# Exploring a minibinder interface with a bacterial nucleotidyltransferase domain protein

The target was a bacterial nucleotidyltransferase domain protein.

Target sequence: MIFINTYMRLKSNKEISRLIKQHITLFENFNYVYLFGSLLDVNKVPNDIDILLIYSERSDNIIHDLNFICSILEKECGLPVDFTVLSIEEERETNFLTRISSSYLKLK

Starting binder sequence: MKSYEEKKEEAKEIVREAAKKYPKIFEELAEDLIDFYFKKAKKEGKEITVEEAVKLALFSSGRGKIDKEEVEEILSEFLQ

Structure prediction before any mutation:
């Protein structure tokens, strides 16, 4: 039983990326979406899915949308999903993309 | 009345302490955002409170699982 559950919960990093891409329309209110972190490291088994979201115009519903998106993706991928959410100006001023790694995958 | 620099350092200390208890917070990003918020407010001649700056930084750096109620809980814990 434990072995079957573990096997059924393990997805390849490429399979996880494909599942997130299949749900890209969930991110319609964001200008740019990036995957980063351990999901992109072929030498690691990821503990979570790191997603960077960049928006141009702040909305009161952004947090509510993220909770909904998070619940869908966690169910589909079988891993915790973590969002980092920046405005275009905030990303520019902090240079977060440069800092998080030399490796990320742009989804939109 | 606290200066921009005093408020900025207070806000940064709050996010440092919050990051010790909430691994979801990107501490370095939160501190850089606070630097940016106070720099922008000073340049524009606008006031910003410690609470406002921390709220904005936690929203952005809290990995998307922090909602309004959760931000208020964090602030209640660390602004006392």
């Amino acid at each position: 039983m434990i072995f079957i559950n573990t096997y059924m919960r393990l997805k390849s990093n490429k399979e996880i990326s494909r599942l997130i891409k299949q749900h890209i329309t969930l991110f319609e209110n964001f200008n740019y979406v990036y995957l980063f972190g351990s999901l992109l490291d072929v030498n690691k088994v990821p503990n979570d899915i790191d997603i960077l979201l960049i928006y141009s115009e702040r909305s009161d519903n952004i947090i509510h949308d993220l909770n909904f998106i998070c619940s869908i993706l966690e169910k589909e991928c079988g891993l915790p999903v973590d969002f980092t959410v920046l405005s275009i100006e905030e990303e520019r001023e902090t240079n977060f993309l440069t800092r998080i790694s030399s490796s990320y995958l742009k989804l939109k | 009345m606290k200066s921009y620099e005093e408020k900025k350092e207070e806000a940064k200390e709050i996010v440092r302490e919050a990051a010790k208890k909430y691994p979801k917070i990107f501490e370095e990003l939160a501190e850089d955002l606070i630097d940016f918020y106070f720099k922008k407010a000073k340049k524009e001649g606008k006031e910003i409170t410690v609470e406002e700056a921390v709220k904005l930084a936690l929203f952005s750096s809290g990995r998307g699982k922090i909602d309004k109620e959760e931000v208020e809980e964090i602030l209640s814990e660390f602004l006392q």

All structures and binding effects described here were predicted by computation, and none was measured.

## 1. F59→T and K65→L

Binder F59, in helix 3, lay against target R58, I62 and I63. Binder loop residue K65 touched target C70, paired with E74 and hydrogen-bonded to the V81 backbone. Together, F59→T and K65→L were predicted to be harmless, and the starting design remained the incumbent.

T59 found no lasting partner, L65 met target L66, and binder R63 lost its salt bridge to target D82 and backbone bond to F83. The new nonpolar contact may have offset the losses.

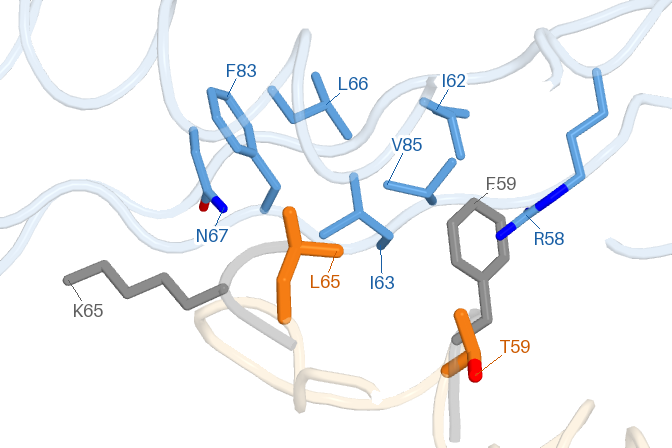
F59→T and K65→L near target R58, I62, I63 and L66, with old side chains gray, new ones orange and target residues blue. Here and below, any dashes link polar atoms that lie close in one sampled model; the description keeps to bonds found in a majority of the models.

## 2. S60→F

Binder S60, in helix 3, hydrogen-bonded through its backbone and side chain to the backbone of target strand residue V85. With S60→F, the variant ranked far lower and was dropped.

No reliable binding arrangement emerged. Phenylalanine lacks serine's hydroxyl, and its ring was probably too large for a spot where the backbones approached so closely.

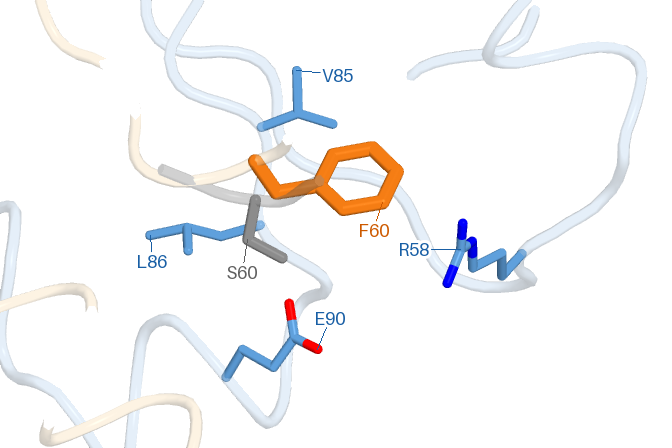
S60→F beside target V85, L86 and E90.

## 3. F36→K and S60→A

Binder F36, in helix 2, rested on target helix residues E89, E90 and E93, while binder S60 bonded to target V85. After F36→K and S60→A, the modelled interface deteriorated, and neither edit was kept.

K36 touched only target E93, and A60 retained just the backbone bond. Binder Y37 also lost its packing against target E90, and binder R63 its salt bridge to target D82. Losing the ring, the hydroxyl or both could explain the decline; lysine gained no salt bridge despite its acidic neighbours.

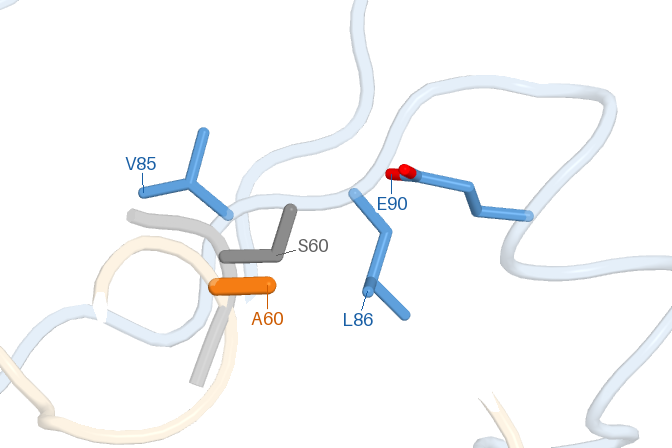
S60→A beside target V85, L86 and E90.

## 4. F36→Y and S61→A

F36→Y added a hydroxyl to the binder ring covering target E89, E90 and E93, and S61→A changed a helix 3 residue with no persistent target partner. The modelled interface improved, making this variant the incumbent.

Y36 preserved the packing and hydrogen-bonded to target E89, which lost its salt bridge with binder K40. Binder F59 gained contact with target L66, and binder K65 with target D82. Tyrosine plausibly suited the acidic surface, but A61, still without a target partner, may have contributed by stabilizing its helix.

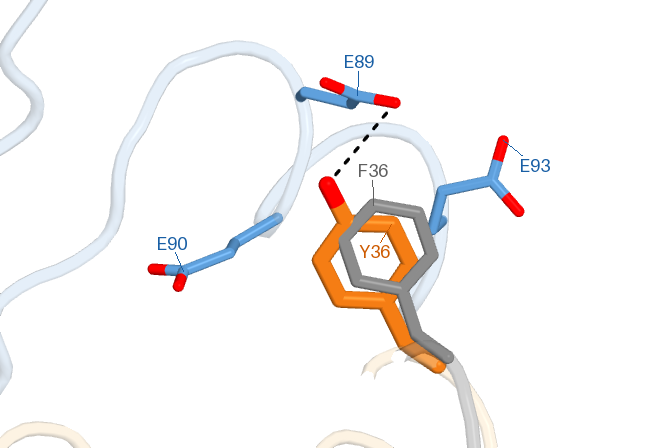
F36→Y against target E89, E90 and E93.

## 5. E28→Y

Binder E28, in helix 2, formed a salt bridge with target R99. E28→Y was predicted to be tolerated but did not displace the incumbent.

Y28 lay against target F96 and R99, and binder K65 gained a salt bridge to target D82. Aromatic packing apparently made up for the lost charge pair.

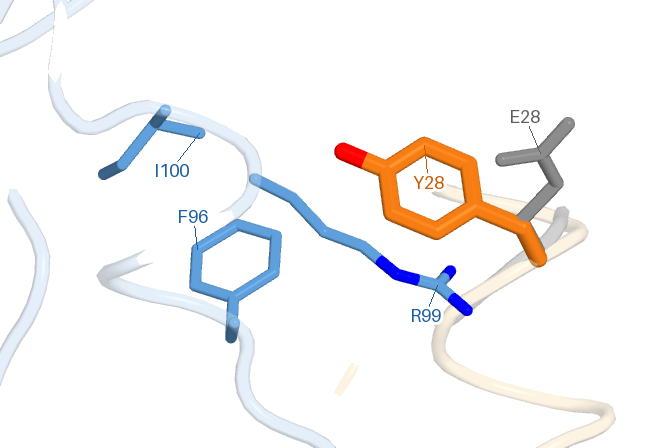
E28→Y near target F96 and R99.

## 6. L29→V and K65→Y

Binder L29, in helix 2, nestled against target L86, T94 and F96, and binder K65 touched target D82. The combination of L29→V and K65→Y was predicted to be harmful and was discarded.

V29 contacted target T94, F96 and R99 but missed L86, while Y65 had no stable partner. Binder Y36 lost packing with target E89, and binder R63 its backbone bond to target F83. Valine may have been too short for this nonpolar patch, although its effect could not be separated from the tyrosine's.

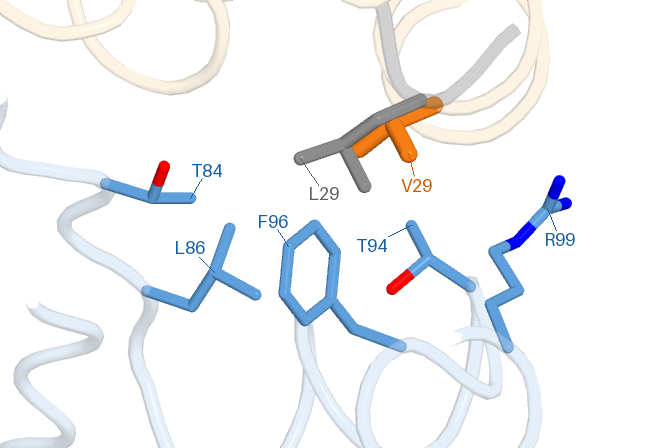
L29→V among target L86, T94, F96 and R99.

## 7. Y37→R and F59→K

Binder Y37, in helix 2, touched and hydrogen-bonded to target E90. Binder F59 lay among target R58, I62, L66 and V85. With Y37→R and F59→K, the variant was far less likely to bind, by the model, so the incumbent stood.

R37 paired with target E90, and binder K65 with target D82, but K59 engaged nothing steadily. Contacts from binder F26, L29 and S60 to target F36, L86 and V85, respectively, were lost. Threonine had been tolerated at position 59 in variant 1, so the likelier problems were a charge beside nonpolar residues and target R58, or the loss of binder Y37.

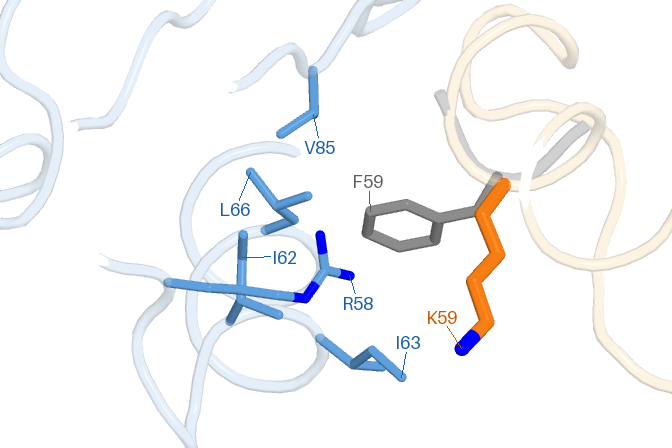
F59→K near target R58, I62, L66 and V85.

## 8. L56→E

Binder L56, in helix 3, only grazed target loop residue R58. L56→E was predicted to be advantageous and entered the incumbent.

E56 formed a salt bridge with target R58. Binder F26 also reached target T84, and binder K65 paired with target D82. Turning a marginal contact into a charge pair probably outweighed any repulsion from nearby target E90.

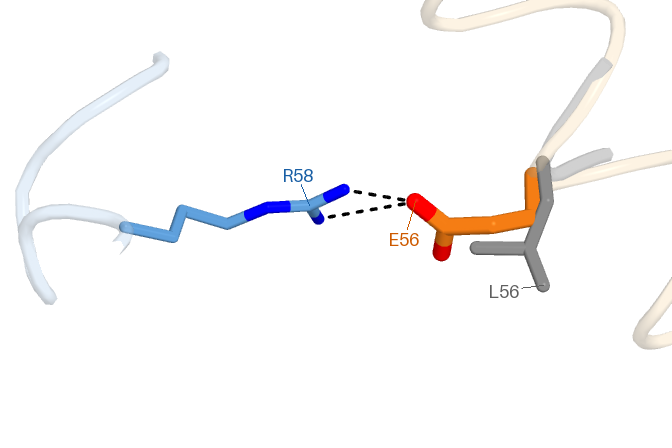
L56→E beside target R58.

## 9. K39→R

Binder K39, in helix 2, made a salt bridge with target E93. K39→R left the ranking essentially unchanged and was not adopted.

R39 made the same bridge, suggesting that either positive side chain served equally well.

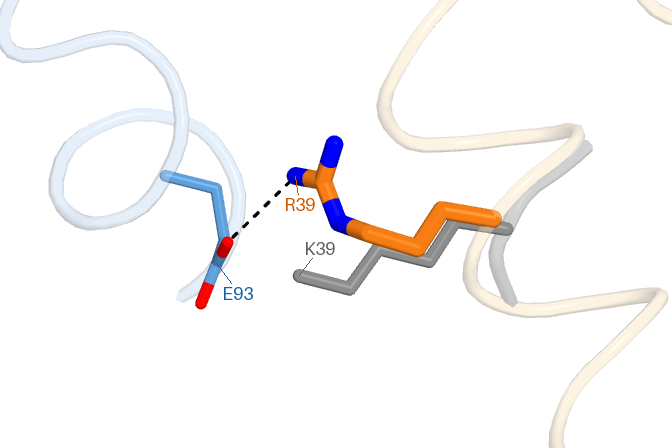
K39→R beside target E93.

## 10. L33→I

Binder L33, in helix 2, sat against target L86, E90 and T94. L33→I was predicted to be harmless, and the incumbent kept leucine.

I33 touched the same residues. Binder E28 gained packing with target R99, while binder F26 lost it with target T84. Matching size and nonpolar character seemed to matter more than where the side chain branched.

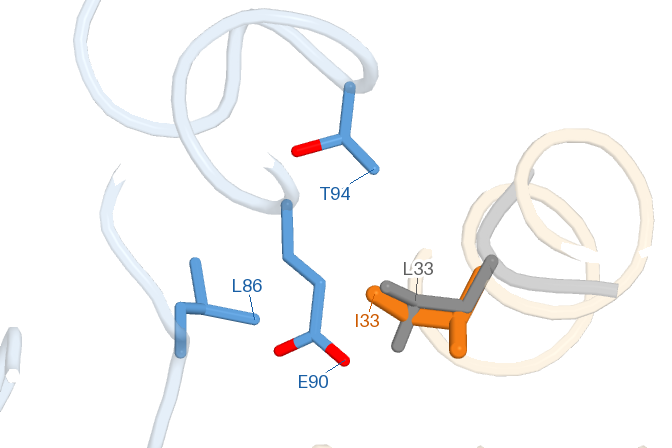
L33→I against target L86, E90 and T94.

## 11. F26→M and L33→F

Binder loop residue F26 contacted target F36, T84 and F96, and binder L33 contacted target L86, E90 and T94. F26→M with L33→F was predicted to be severely damaging, and both were discarded.

The model could not place the binder with confidence. A ring at position 33 may have crowded a space that suited leucine and isoleucine, or flexible methionine may have replaced the aromatic packing at 26 poorly.

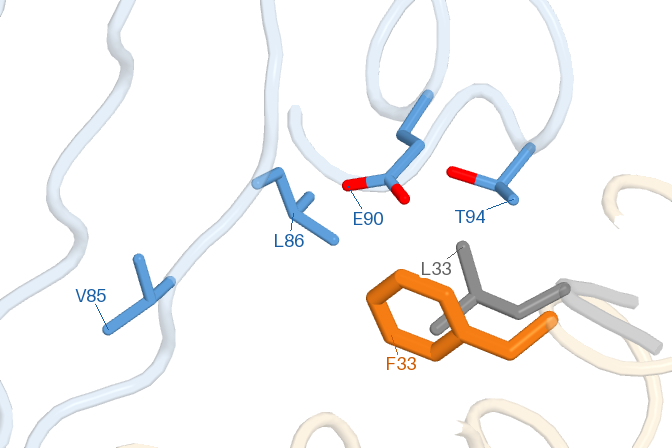
L33→F near target L86, E90 and T94, with the variant overlaid on the incumbent's pose.

## 12. L33→P and R63→K

L33→P replaced the binder leucine facing target L86, E90 and T94. R63→K changed a binder loop residue that paired with target D50 and touched D82. The variant ranked far below the incumbent and was dropped.

Its position on the target was too uncertain to assign contacts. Proline, which lacks a backbone amide hydrogen, probably disrupted helix 2, though a cost from the lysine could not be excluded.

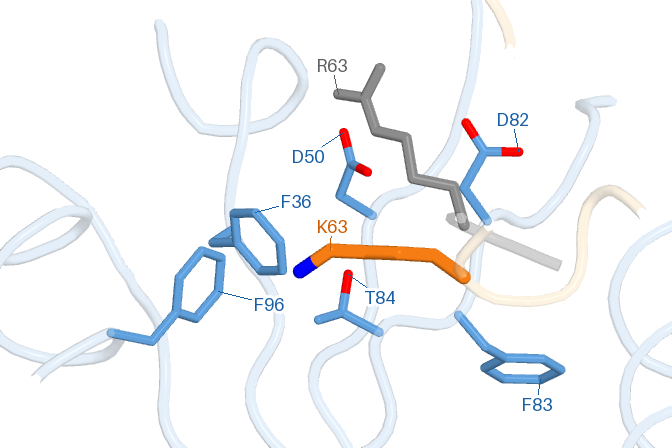
R63→K near target D50, D82 and F83, with the variant superimposed on the incumbent's pose.

## 13. R63→F and K68→Q

Binder R63 still engaged target D50 and D82, whereas binder K68, in helix 4, had no regular target partner. Together, R63→F and K68→Q were predicted to be helpful, and both were carried forward.

F63 settled against target L66 and F83 and made a backbone hydrogen bond with F83, while Q68 merely brushed target I63. Binder F59 regained target I63, and binder K65 switched its salt bridge from target D82 to D50. Binder K24 lost its bridge to target D82, and binder F26 its contact with target T84. Nonpolar packing by F63 seemed the likeliest benefit, but neither edit was tested alone.

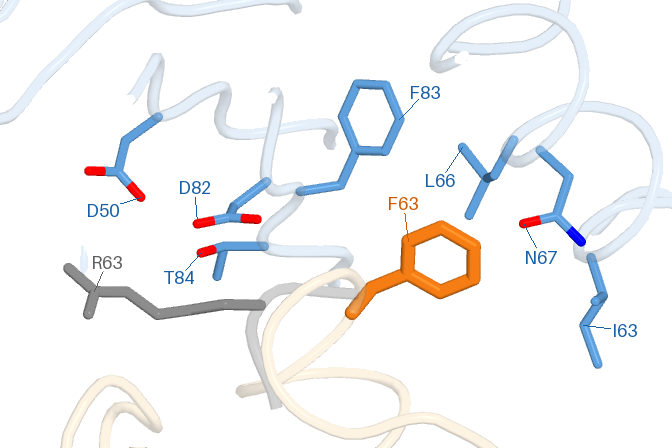
R63→F among target D50, L66, D82 and F83.

## 14. E28→M and L29→R

Binder E28 now only skimmed target R99, while binder L29 remained against target L86, T94 and F96. E28→M and L29→R made binding much less likely, by the model, and were not retained.

No dependable complex was predicted. Since position 28 had accepted tyrosine, the more probable cause was arginine's charge entering a largely nonpolar patch.

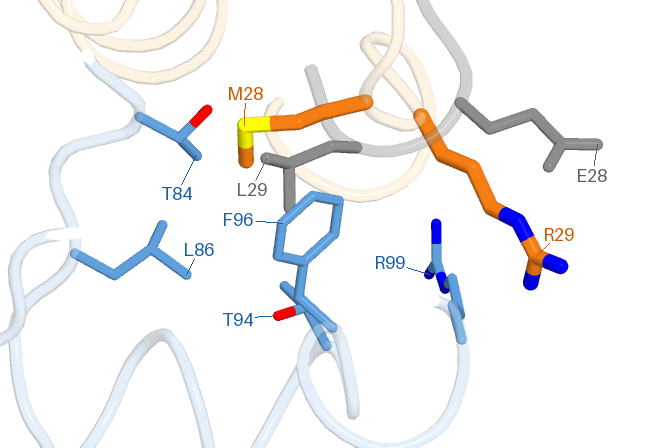
E28→M and L29→R near target L86, T94, F96 and R99, with the variant placed in the incumbent's pose.

## 15. D32→Y and Q68→Y

Binder D32, in helix 2, touched target T94 and paired with R99; binder Q68 lightly met target I63. With D32→Y and Q68→Y, the modelled interface deteriorated sharply, leaving the incumbent in place.

Y32 contacted target T94 and R99 and hydrogen-bonded to R99, while Y68 held no lasting contact. A neutral hydrogen bond may have been a poor substitute for the salt bridge, but the contacts did not explain so large a decline.

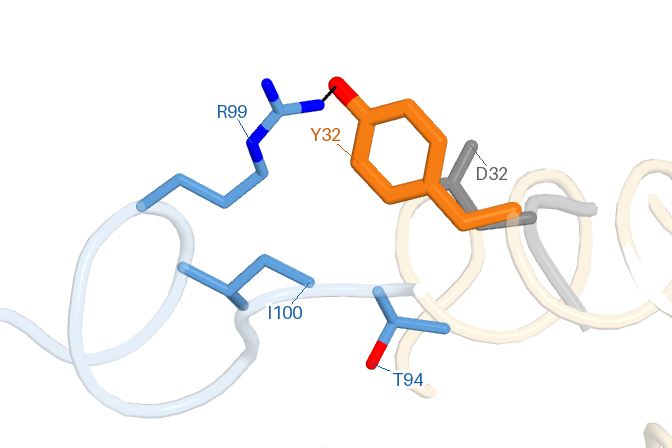
D32→Y beside target T94 and R99.

## 16. Y36→H and K39→H

Binder Y36 covered target E89, E90 and E93, and binder K39 paired with target E93. The variant carrying Y36→H and K39→H ranked about level with the incumbent, which was retained.

H36 still touched target E89 and E93, but H39 had no steady partner. A restored salt bridge between binder K40 and target E89 may have compensated.

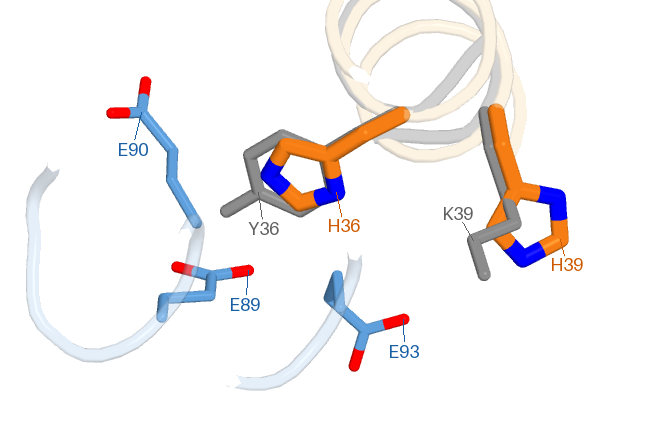
Y36→H and K39→H along target E89, E90 and E93.

## 17. K24→W and L33→N

Binder loop residue K24 formed a salt bridge with target D48, and binder L33 rested against target L86, E90 and T94. K24→W with L33→N was predicted to be very harmful, and neither was kept.

The model found no convincing placement. Polar asparagine probably suited target L86 poorly, although removing the salt bridge or adding bulky tryptophan could also have mattered.

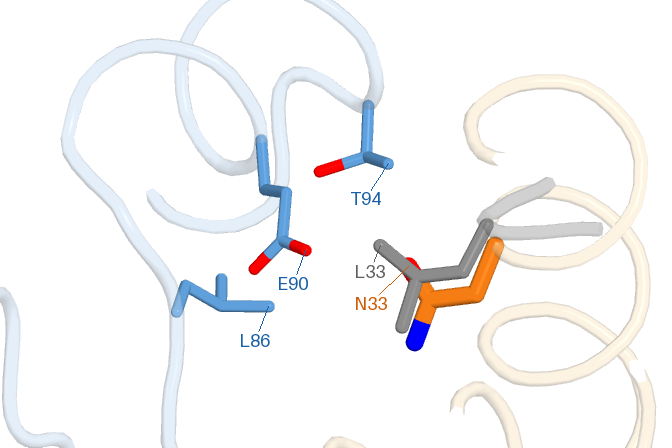
L33→N near target L86, E90 and T94, with the variant overlaid on the incumbent's pose.

## What the predictions favored

The best design was variant 13, carrying F36→Y, L56→E, S61→A, R63→F and K68→Q. It ranked far higher than the start, and its interface was predicted with confidence.

Final binder sequence: MKSYEEKKEEAKEIVREAAKKYPKIFEELAEDLIDYYFKKAKKEGKEITVEEAVKEALFSAGFGKIDQEEVEEILSEFLQ

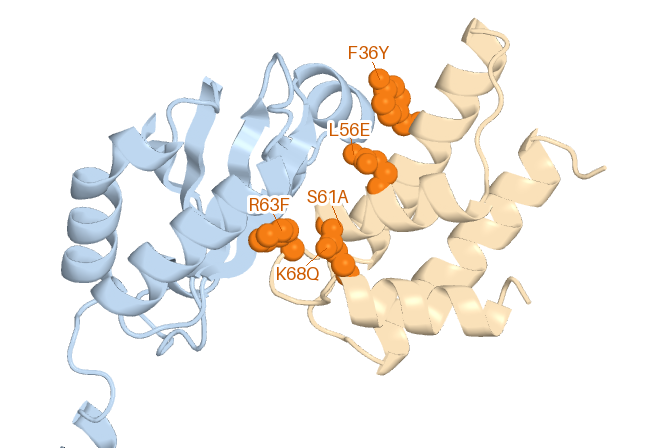
The final complex, with the target pale blue, the binder pale orange and side chains that differ from the start as orange spheres.

The predictions favored a nonpolar core, with binder F26, L29 and L33 covering target F36, L86, T94 and F96; isoleucine served equally at 33. Along the target strand, they favored small binder S60 bonding to target V85, and aromatic binder F63 against target L66 and F83. Binder F59 extended that packing, although one paired variant tolerated threonine there.

Around the core, the predictions favored a ring at binder position 36 over the target's acidic helix, along with complementary charges: binder E56 and D32 opposite target R58 and R99, and binder K24, K39 and K65 opposite target D48, E93 and D50. E56 had the clearest support, while K39 and K65 appeared replaceable.

The clearest thing to avoid was bulk at binder position 60. With less certainty, because the edits came in pairs, the predictions also disfavored a shorter or charged side chain at 29, an aromatic, polar or proline residue at 33, lysine at 59 and loss of the acid at 32.